Editing a minibinder against PaaJ

The target is the phenylacetate-CoA oxygenase subunit PaaJ from Saprospiraceae.

Target sequence: MVMTYTGNDVIALLKEVADPEIPVLSVVDLGIIEKVCVDGNRLYLGILPTYNGCPAIDLIRLMIHEKCYDAGFRDIEIEYLKTPHWTTDRISPEGMNSLREYGIAAPDKSTRIDQLIHGISTIRCPKCDSSHTFLISAFGSTPCKALMQCKDCHEPFEYFKCNGIPND

Starting binder sequence: SDRERLKIKLKIKLYKLYQKFMQFVDRFIRRIIRRLLKDNDPDDDDDGPPDEDTYEKVQKIQYIRVNFRNKLYEILLLIARLID

In silico complex, binder last:
């Protein structure tokens, strides 16, 4: 067994841990890994929940623990950090691309949910790439998503809301 | 310890079952929503949002879905505590 891991080695390991709701997106791509401290077979991870009460964060914590245990770590501490607040700026460029390929419109910094409610959208349809899209519901399958529809291909699709702040 | 690892593995199975069930529910709900949006009056050829009745139905479905997900998650947390 390789006895010495660096923080970068741990990040590479965690790239193999998929988000359970969007499996093409790793926990690293999602930007929830804030702190990594490695000391021999001891590991500390500070992680950020994407929103209050996110059910996926508990599963992610358990999956990270098992991944690191299987890699040889034995003293594993995973802390949910209160600061900084997670924002969609933390999603990697690879993660943004993976969201779109999965059929979810990626967060757009230039678009707030209140603009969408007033009919102002530049969000592109992930199926046909049309900018003629509109909001159906401020909530999708989870509070971090909204439901939208394309006017050109009529495909309903989910939009991963920028900044994670719900508009209700 | 072996017992603590078993508890963690049981919790992972529990959470994954919840996630798979909710993914199935979400696909089913998406199909219902897609049919509601297609069954909107075809003689109304505007490019705008769905009519008021359709919009209200979709909003109600989404509200029920979110509340159901939250309630089911609360039950999941209780079961996870019993494993501990």
């Amino acid at each position: 067994m390789v006895m010495t891991y660096t923080g970068n080695d741990v990040i590479a390991l965690l790239k193999e841990v998929a988000d359970p709701e969007i499996p093409v997106l790793s926990v690293v791509d999602l930007g929830i890994i804030e702190k990594v401290c490695v000391d021999g077979n001891r590991l500390y991870l500070g992680i950020l929940p994407t929103y209050n009460g996110c059910p996926a964060i508990d599963l992610i914590r358990l999956m990270i623990h098992e991944k690191c245990y299987d890699a040889g770590f034995r003293d594993i501490e995973i802390e949910y950090l209160k600061t900084p607040h997670w924002t969609t700026d933390r999603i990697s460029p690879e993660g943004m691309n993976s969201l779109r390929e999965y059929g979810i419109a990626a967060p757009d910094k230039s678009t707030r949910i209140d603009q969408l409610i007033h009919g102002i959208s530049t969000i592109r349809c992930p199926k046909c790439d049309s900018s003629h899209t509109f909001l159906i519901s401020a909530f999708g399958s989870t509070p971090c998503k909204a439901l939208m529809q394309c006017k050109d291909c009529h495909e309903p699709f989910e939009y991963f809301k920028c900044n994670g702040i719900p508009n209700d | 310890s072996d017992r603590e690892r078993l508890k963690i593995k049981l919790k992972i199975k529990l959470y994954k079952l919840y996630q798979k069930f909710m993914q199935f529910v979400d696909r089913f709900i998406r199909r219902i929503i897609r049919r509601l949006l297609k069954d909107n009056d075809p003689d109304d050829d505007d490019d705008g949002p769905p009519d008021e009745d359709t919009y209200e139905k979709v909003q109600k479905i989404q509200y029920i879905r979110v509340n159901f997900r939250n309630k089911l998650y609360e039950i999941l947390l209780l079961i996870a505590r019993l494993i501990d």

Every structure and effect described here comes from a structure prediction model, and binding was never measured.

Design 1 changes proline 50 to methionine, in the loop between the binder's two helices. In the starting design, our initial reference, this proline rests against the target's Phe134 and Ile136. The predicted effect is neutral. Methionine keeps the contact with Ile136 but lets go of Phe134, so a longer, more flexible side chain seems to find nothing extra here. The reference stays as it is.

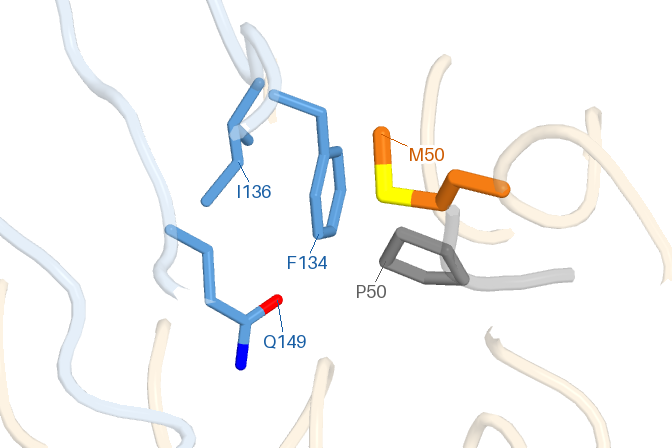
Proline 50 to methionine near the target's Phe134, Ile136 and Gln149, with the old side chain in gray, the new one in orange and target residues in blue. Dashes in these pictures mark polar contacts in a single prediction; the text follows the consensus of the predictions, so the two can differ.

In design 2 the edit is arginine 30 to methionine, on the binder's first helix. The arginine forms a salt bridge with the target's Glu155 and a hydrogen bond to the backbone of Pro156. Here the predicted effect is positive, and this design becomes the reference. Methionine gives up both polar interactions and lies against the target's Leu147 and Pro156. The likely reason is that covering this nonpolar patch is worth more than a salt bridge that has to compete with water.

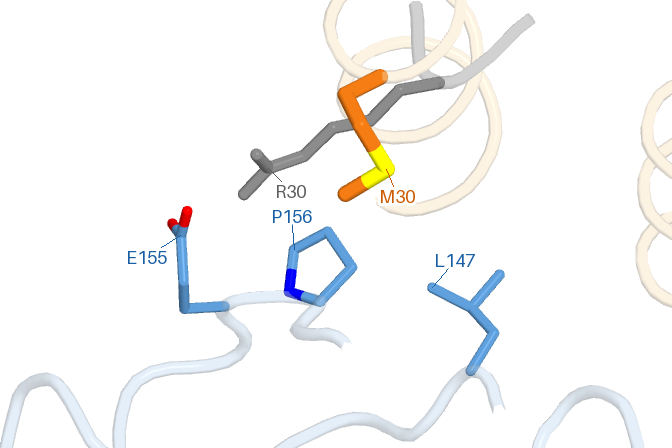
Arginine 30 to methionine, with the target's Leu147, Glu155 and Pro156.

Design 3 takes glutamine 59 to phenylalanine on the second helix, where the glutamine hydrogen bonds to the target's Ser137 and to the backbone of Ile136. The predicted effect is negligible, and the edit is left behind. The new ring meets the target's Phe139, while the binder's Pro50 picks up Ile136 and its Tyr55 bonds to the backbone of Leu135. These gains may simply balance the lost hydrogen bonds.

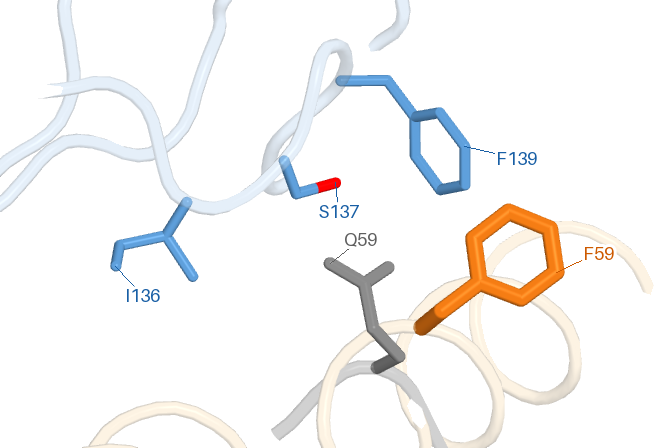
Glutamine 59 to phenylalanine, with the target's Ile136, Ser137 and Phe139.

One turn along that helix, design 4 changes glutamine 62 to arginine. The glutamine sits against the target's Phe139 and Gly140 and hydrogen bonds to the backbone of both. The predicted effect is negative, so the reference is unchanged. Arginine holds on to Phe139 alone, and its neighbors suffer too: the binder's Gln59 loses its bond to Ile136 and its packing against Ser137, and Val66 comes away from Phe139. A long, charged side chain probably fits poorly against this uncharged stretch of target loop.

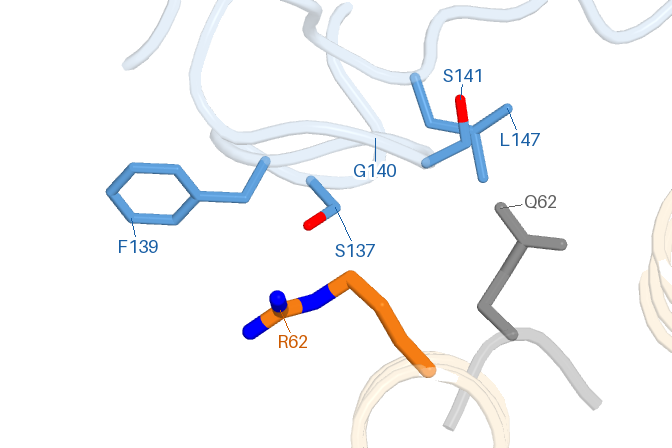
Glutamine 62 to arginine, with the target's Ser137, Phe139, Gly140, Ser141 and Leu147.

Design 5 combines leucine 37 to isoleucine, aspartate 47 to asparagine and arginine 65 to lysine. The leucine, on the first helix, touches the target's Ile136, Gln149 and Pro156. The loop aspartate only grazes Lys151, and the arginine, on the second helix, lies against Ser141 and pairs with Glu158. Together their predicted effect is neutral, and none is kept. Isoleucine loses Pro156, asparagine just brushes Phe134, and lysine bonds to the backbone of Gly140 in place of the salt bridge. Elsewhere the binder's Asp26, Pro49 and Pro50 gain contacts while Gln59 and Val66 lose some, which suggests a reshuffling with no net benefit.

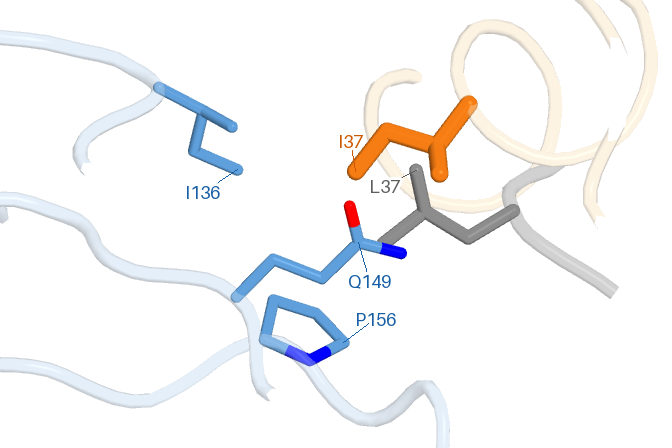
Leucine 37 to isoleucine, with the target's Ile136, Gln149 and Pro156.

Design 6 changes isoleucine 8 to aspartate, early in the first helix, where the isoleucine leans on the target's Leu62 and Glu66. The predicted effect comes out neutral, and the reference stands. Aspartate still touches Leu62 but no longer Glu66; farther off, the binder's Gln62 gains the target's Ser137 and its Leu37 loses Ile136. An acid beside a glutamate might be expected to hurt, so this position may be exposed enough to tolerate it.

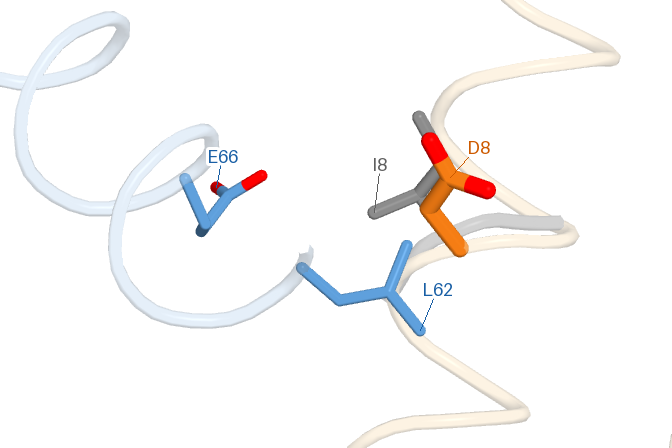
Isoleucine 8 to aspartate, with the target's Leu62 and Glu66.

The edits in design 7 are tyrosine 15 to leucine on the first helix, with aspartate 47 to tyrosine and proline 49 to valine in the loop. The original tyrosine contacts the target's Leu59, the aspartate skims Lys151, and the proline rests on Phe134. No appreciable effect is predicted, and the set is dropped. Leucine preserves the Leu59 contact, the new tyrosine reaches the target's His154, and valine is left only loosely near Phe134 and Lys151. The loop appears to trade one modest contact for another.

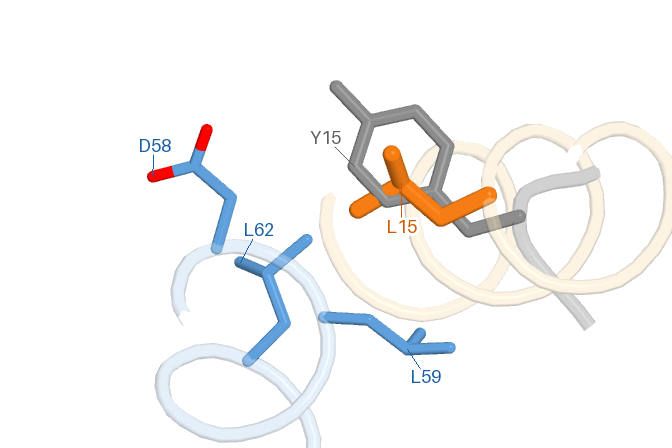
Tyrosine 15 to leucine, with the target's Asp58, Leu59 and Leu62.

Design 8 takes lysine 9 to arginine on the first helix, where the lysine hardly reaches the target's Glu66. The predicted effect is neutral, so the lysine stays. Arginine does form salt bridges with the target's Glu66 and Asp70. They may add little because they are open to solvent, and because the binder's Arg5 pairs with those same acids from the start.

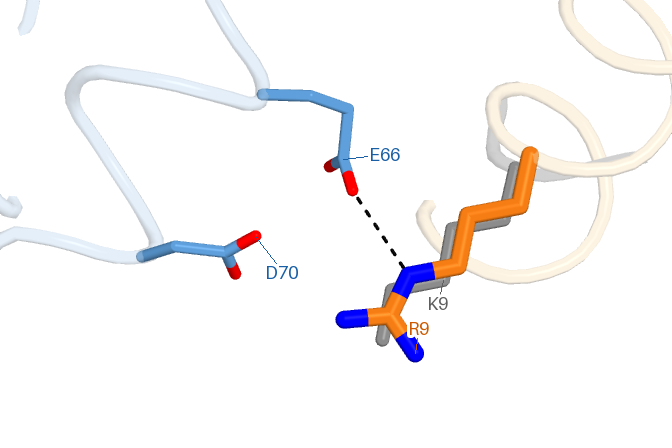
Lysine 9 to arginine, with the target's Glu66 and Asp70.

Design 9 brings together proline 49 to valine in the loop with tyrosine 55 to phenylalanine and valine 66 to threonine on the second helix. The old residues touch the target's Phe134, Ile136 and Phe139, respectively. Their combined predicted effect is negligible, and the reference carries on without them. Val49 keeps Phe134, and Phe55 spans both Phe134 and Ile136, but Thr66 makes no lasting contact. The binder's Gln59 and Gln62 also lose packing against Ser137 and Phe139, so a gain at one end of the helix could be offset farther along.

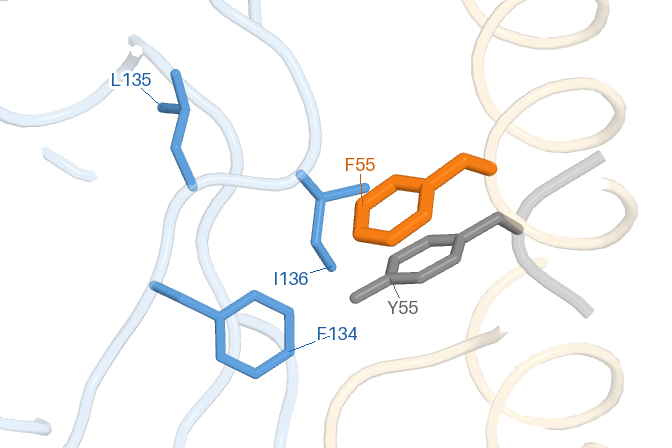
Tyrosine 55 to phenylalanine, with the target's Phe134, Leu135 and Ile136.

In design 10 the edits are proline 42 to leucine, tyrosine 55 to phenylalanine and glutamine 62 to methionine. The proline, at the end of the first helix, has no persistent partner on the target. The tyrosine lies on the target's Ile136, and the glutamine has its backbone bonds and packing at Phe139 and Gly140. The predicted effect is positive, and all three edits enter the reference.

Leu42 still stays clear of the target, Phe55 covers Leu135 and Ile136, and Met62 retains Phe139 and Gly140 without the hydrogen bonds. The binder's Gln59 loses its bond to Ile136, but its Asp41 now hydrogen bonds to the target's Gln149 and His154 and forms a salt bridge with Lys151. Replacing the adjacent proline may let that aspartate settle into place, and an uncharged methionine may suit position 62 better than arginine does. The credit cannot be assigned to any one edit.

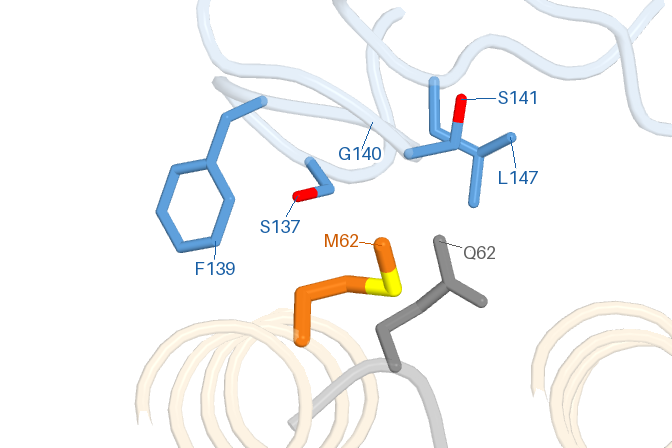
Glutamine 62 to methionine, with the target's Ser137, Phe139, Gly140, Ser141 and Leu147.

Design 11 changes glutamine 19 to phenylalanine, midway along the first helix, where the glutamine touches only the target's Pro20. The model predicts a positive effect, making this the new reference. The ring keeps Pro20 and extends to the target's Glu21, Pro55, Ala56 and Leu59. It probably fills a largely nonpolar hollow between a target loop and helix that glutamine leaves mostly empty.

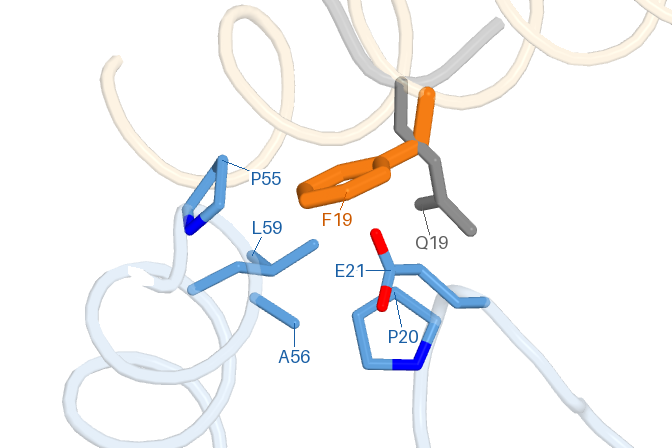
Glutamine 19 to phenylalanine, with the target's Pro20, Glu21, Pro55, Ala56 and Leu59.

Design 12 makes the edits isoleucine 8 to arginine, aspartate 26 to histidine and valine 66 to methionine. In the reference the isoleucine meets the target's Leu62, His65 and Glu66, the aspartate on the same helix is at the fringe of Ser141, and the valine sits on Phe139. As a group they have a positive predicted effect and are carried forward.

Arg8 stays against the target's Leu62 and His65 while adding a hydrogen bond to His65 and a salt bridge to Glu66. His26 settles against Ser141, and Met66 shifts to Thr142 and Pro143. The binder's Arg5 and Lys9 also close in on Glu66, and its Ile12 reaches Met63. Longer side chains plausibly improve the fit at several places, but none is tested alone, and the neutral result with aspartate at position 8 cautions against crediting the new charge.

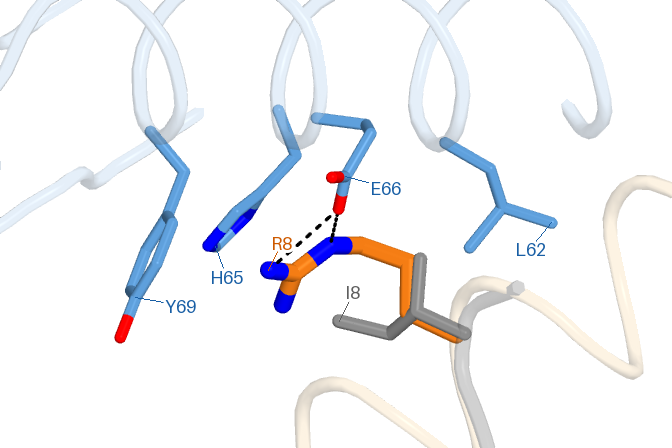
Isoleucine 8 to arginine, with the target's Leu62, His65, Glu66 and Tyr69.

Design 13 takes tyrosine 63 to glutamate on the second helix, removing a ring that lies against the target's Phe139. The predicted effect is neutral, and the tyrosine is retained. Glutamate makes only glancing contact with Phe139. The ring may be dispensable because the binder's Met62 also covers that residue.

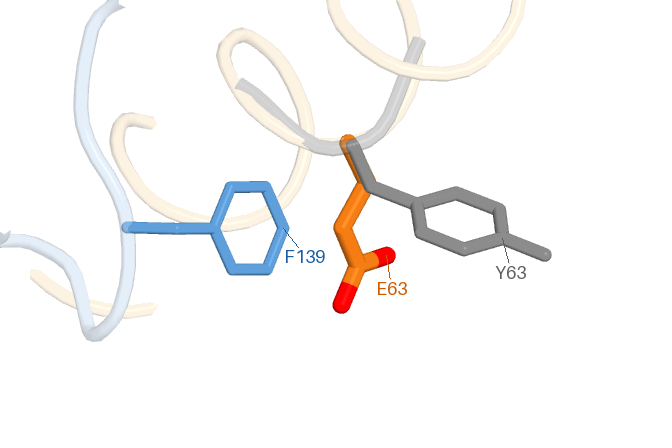
Tyrosine 63 to glutamate, with the target's Phe139.

In design 14 the edit is aspartate 41 to arginine, near the end of the first helix. This is the aspartate that bonds to the target's Gln149 and His154 and pairs with Lys151. Reversing its charge has essentially no predicted effect, and the reference holds. Arginine gives up that whole network and simply rests against His154. Those polar contacts therefore seem less important than they look, which weakens them as an explanation for design 10.

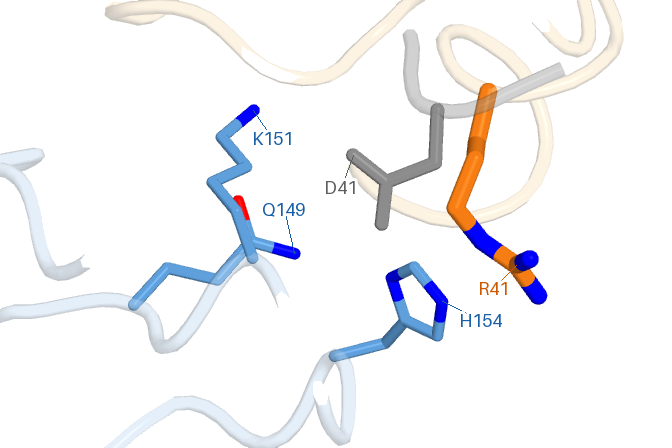
Aspartate 41 to arginine, with the target's Gln149, Lys151 and His154.

Design 15 joins glutamine 23 to histidine and phenylalanine 24 to lysine with aspartate 41 to arginine, all on the first helix. The glutamine just brushes the target's Tyr102, the phenylalanine has no regular target contact, and the aspartate has its network with Gln149, Lys151 and His154. The predicted effect is again neutral, so nothing is adopted. His23 bonds to the backbone of the target's Pro20 and touches Glu21, Lys24 stays out of the interface, and Arg41 both contacts and hydrogen bonds to His154. The binder's Pro50 also regains Phe134. The contacts do not explain why these additions bring no benefit.

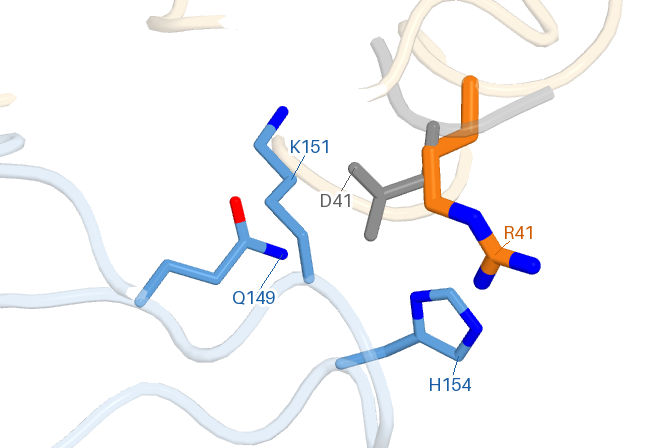
Aspartate 41 to arginine in design 15, with the target's Gln149, Lys151 and His154.

Design 16 changes phenylalanine 19 to leucine, replacing the ring that spans the target's Pro20, Glu21, Pro55, Ala56 and Leu59. This has a negative predicted effect, and phenylalanine remains in the reference. Leucine reaches only Pro20 and Glu21, and the binder's Ile12 loses the target's Met63. Since glutamine also does worse here, hydrophobicity alone seems insufficient: the side chain probably needs the size and flat face to bridge across to the target's helix.

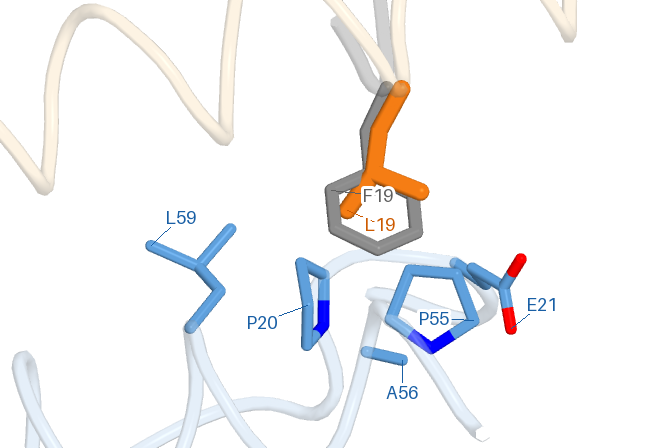
Phenylalanine 19 to leucine, with the target's Pro20, Glu21, Pro55, Ala56 and Leu59.

Design 17 takes arginine 34 to lysine on the first helix, where the arginine pairs with the target's Glu155 and lies along Pro156. The predicted effect is negligible, leaving the reference as it is. Lysine reproduces both interactions, presumably because it too offers a positive charge on a long aliphatic stem.

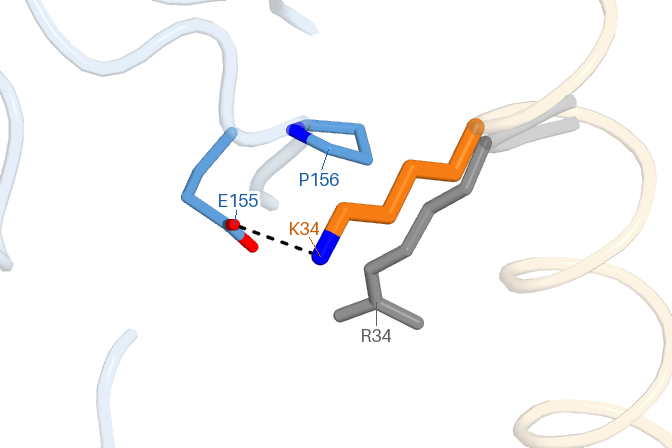
Arginine 34 to lysine, with the target's Glu155 and Pro156.

Design 18 combines arginine 34 to histidine, arginine 65 to glutamine and arginine 69 to tyrosine. Arg34 engages the target's Glu155 and Pro156. On the second helix, Arg65 lies against the target's Ser141 and bonds to its backbone, while Arg69 pairs with Glu21, bonds to Tyr51 and touches Pro55. Overall the predicted effect is neutral, and the edits are not kept. His34 retains only Pro156, Gln65 hovers near Gly140 and Ser141, and Tyr69 scarcely meets Ser141. Losing so much at no evident cost suggests that these polar contacts contribute little.

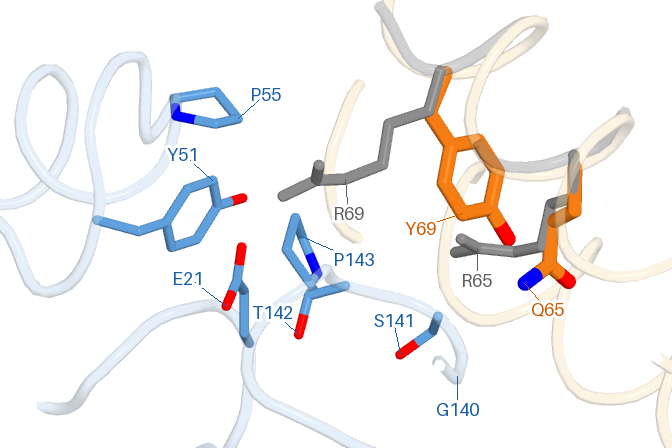
Arginine 69 to tyrosine and arginine 65 to glutamine, with the target's Glu21, Tyr51, Pro55, Gly140, Ser141, Thr142 and Pro143.

The best design overall is design 12, which differs from the start by carrying Arg8, Phe19, His26, Met30, Leu42, Phe55, Met62 and Met66. It is predicted to be far better than the starting binder, and its interface is modelled with confidence.

Final binder sequence: SDRERLKRKLKIKLYKLYFKFMQFVHRFIMRIIRRLLKDNDLDDDDDGPPDEDTFEKVQKIMYIRMNFRNKLYEILLLIARLID

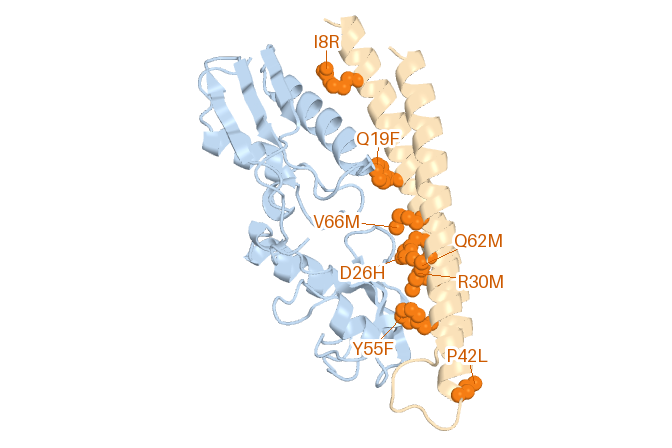
The whole final complex, with the target in pale blue, the binder in pale orange and the side chains that differ from the start as orange spheres.

What the predictions favor against PaaJ is nonpolar side chains long or broad enough to cover its hydrophobic patches. The clearest cases are an aromatic ring at binder position 19, bridging the target's Pro20 to Pro55, Ala56 and Leu59, and methionine at position 30, over Leu147 and Pro156. Around them, the binder's Ile12 and Tyr15 line the target's Leu59 and Leu62, while its Leu37, Phe55 and Val58 gather on Ile136. Methionines at binder positions 62 and 66 follow the target loop from Phe139 to Pro143 and, like Arg8, His26, Leu42 and Phe55, are supported only as members of groups.

Salt bridges appear more negotiable: adding them at binder position 9, or removing them at 34, 41 and 69, leaves the prediction about where it was. The choices the predictions count against are leucine or glutamine in place of the ring at position 19, arginine in place of methionine at 30, and arginine at 62, beside the target's Phe139 and Gly140.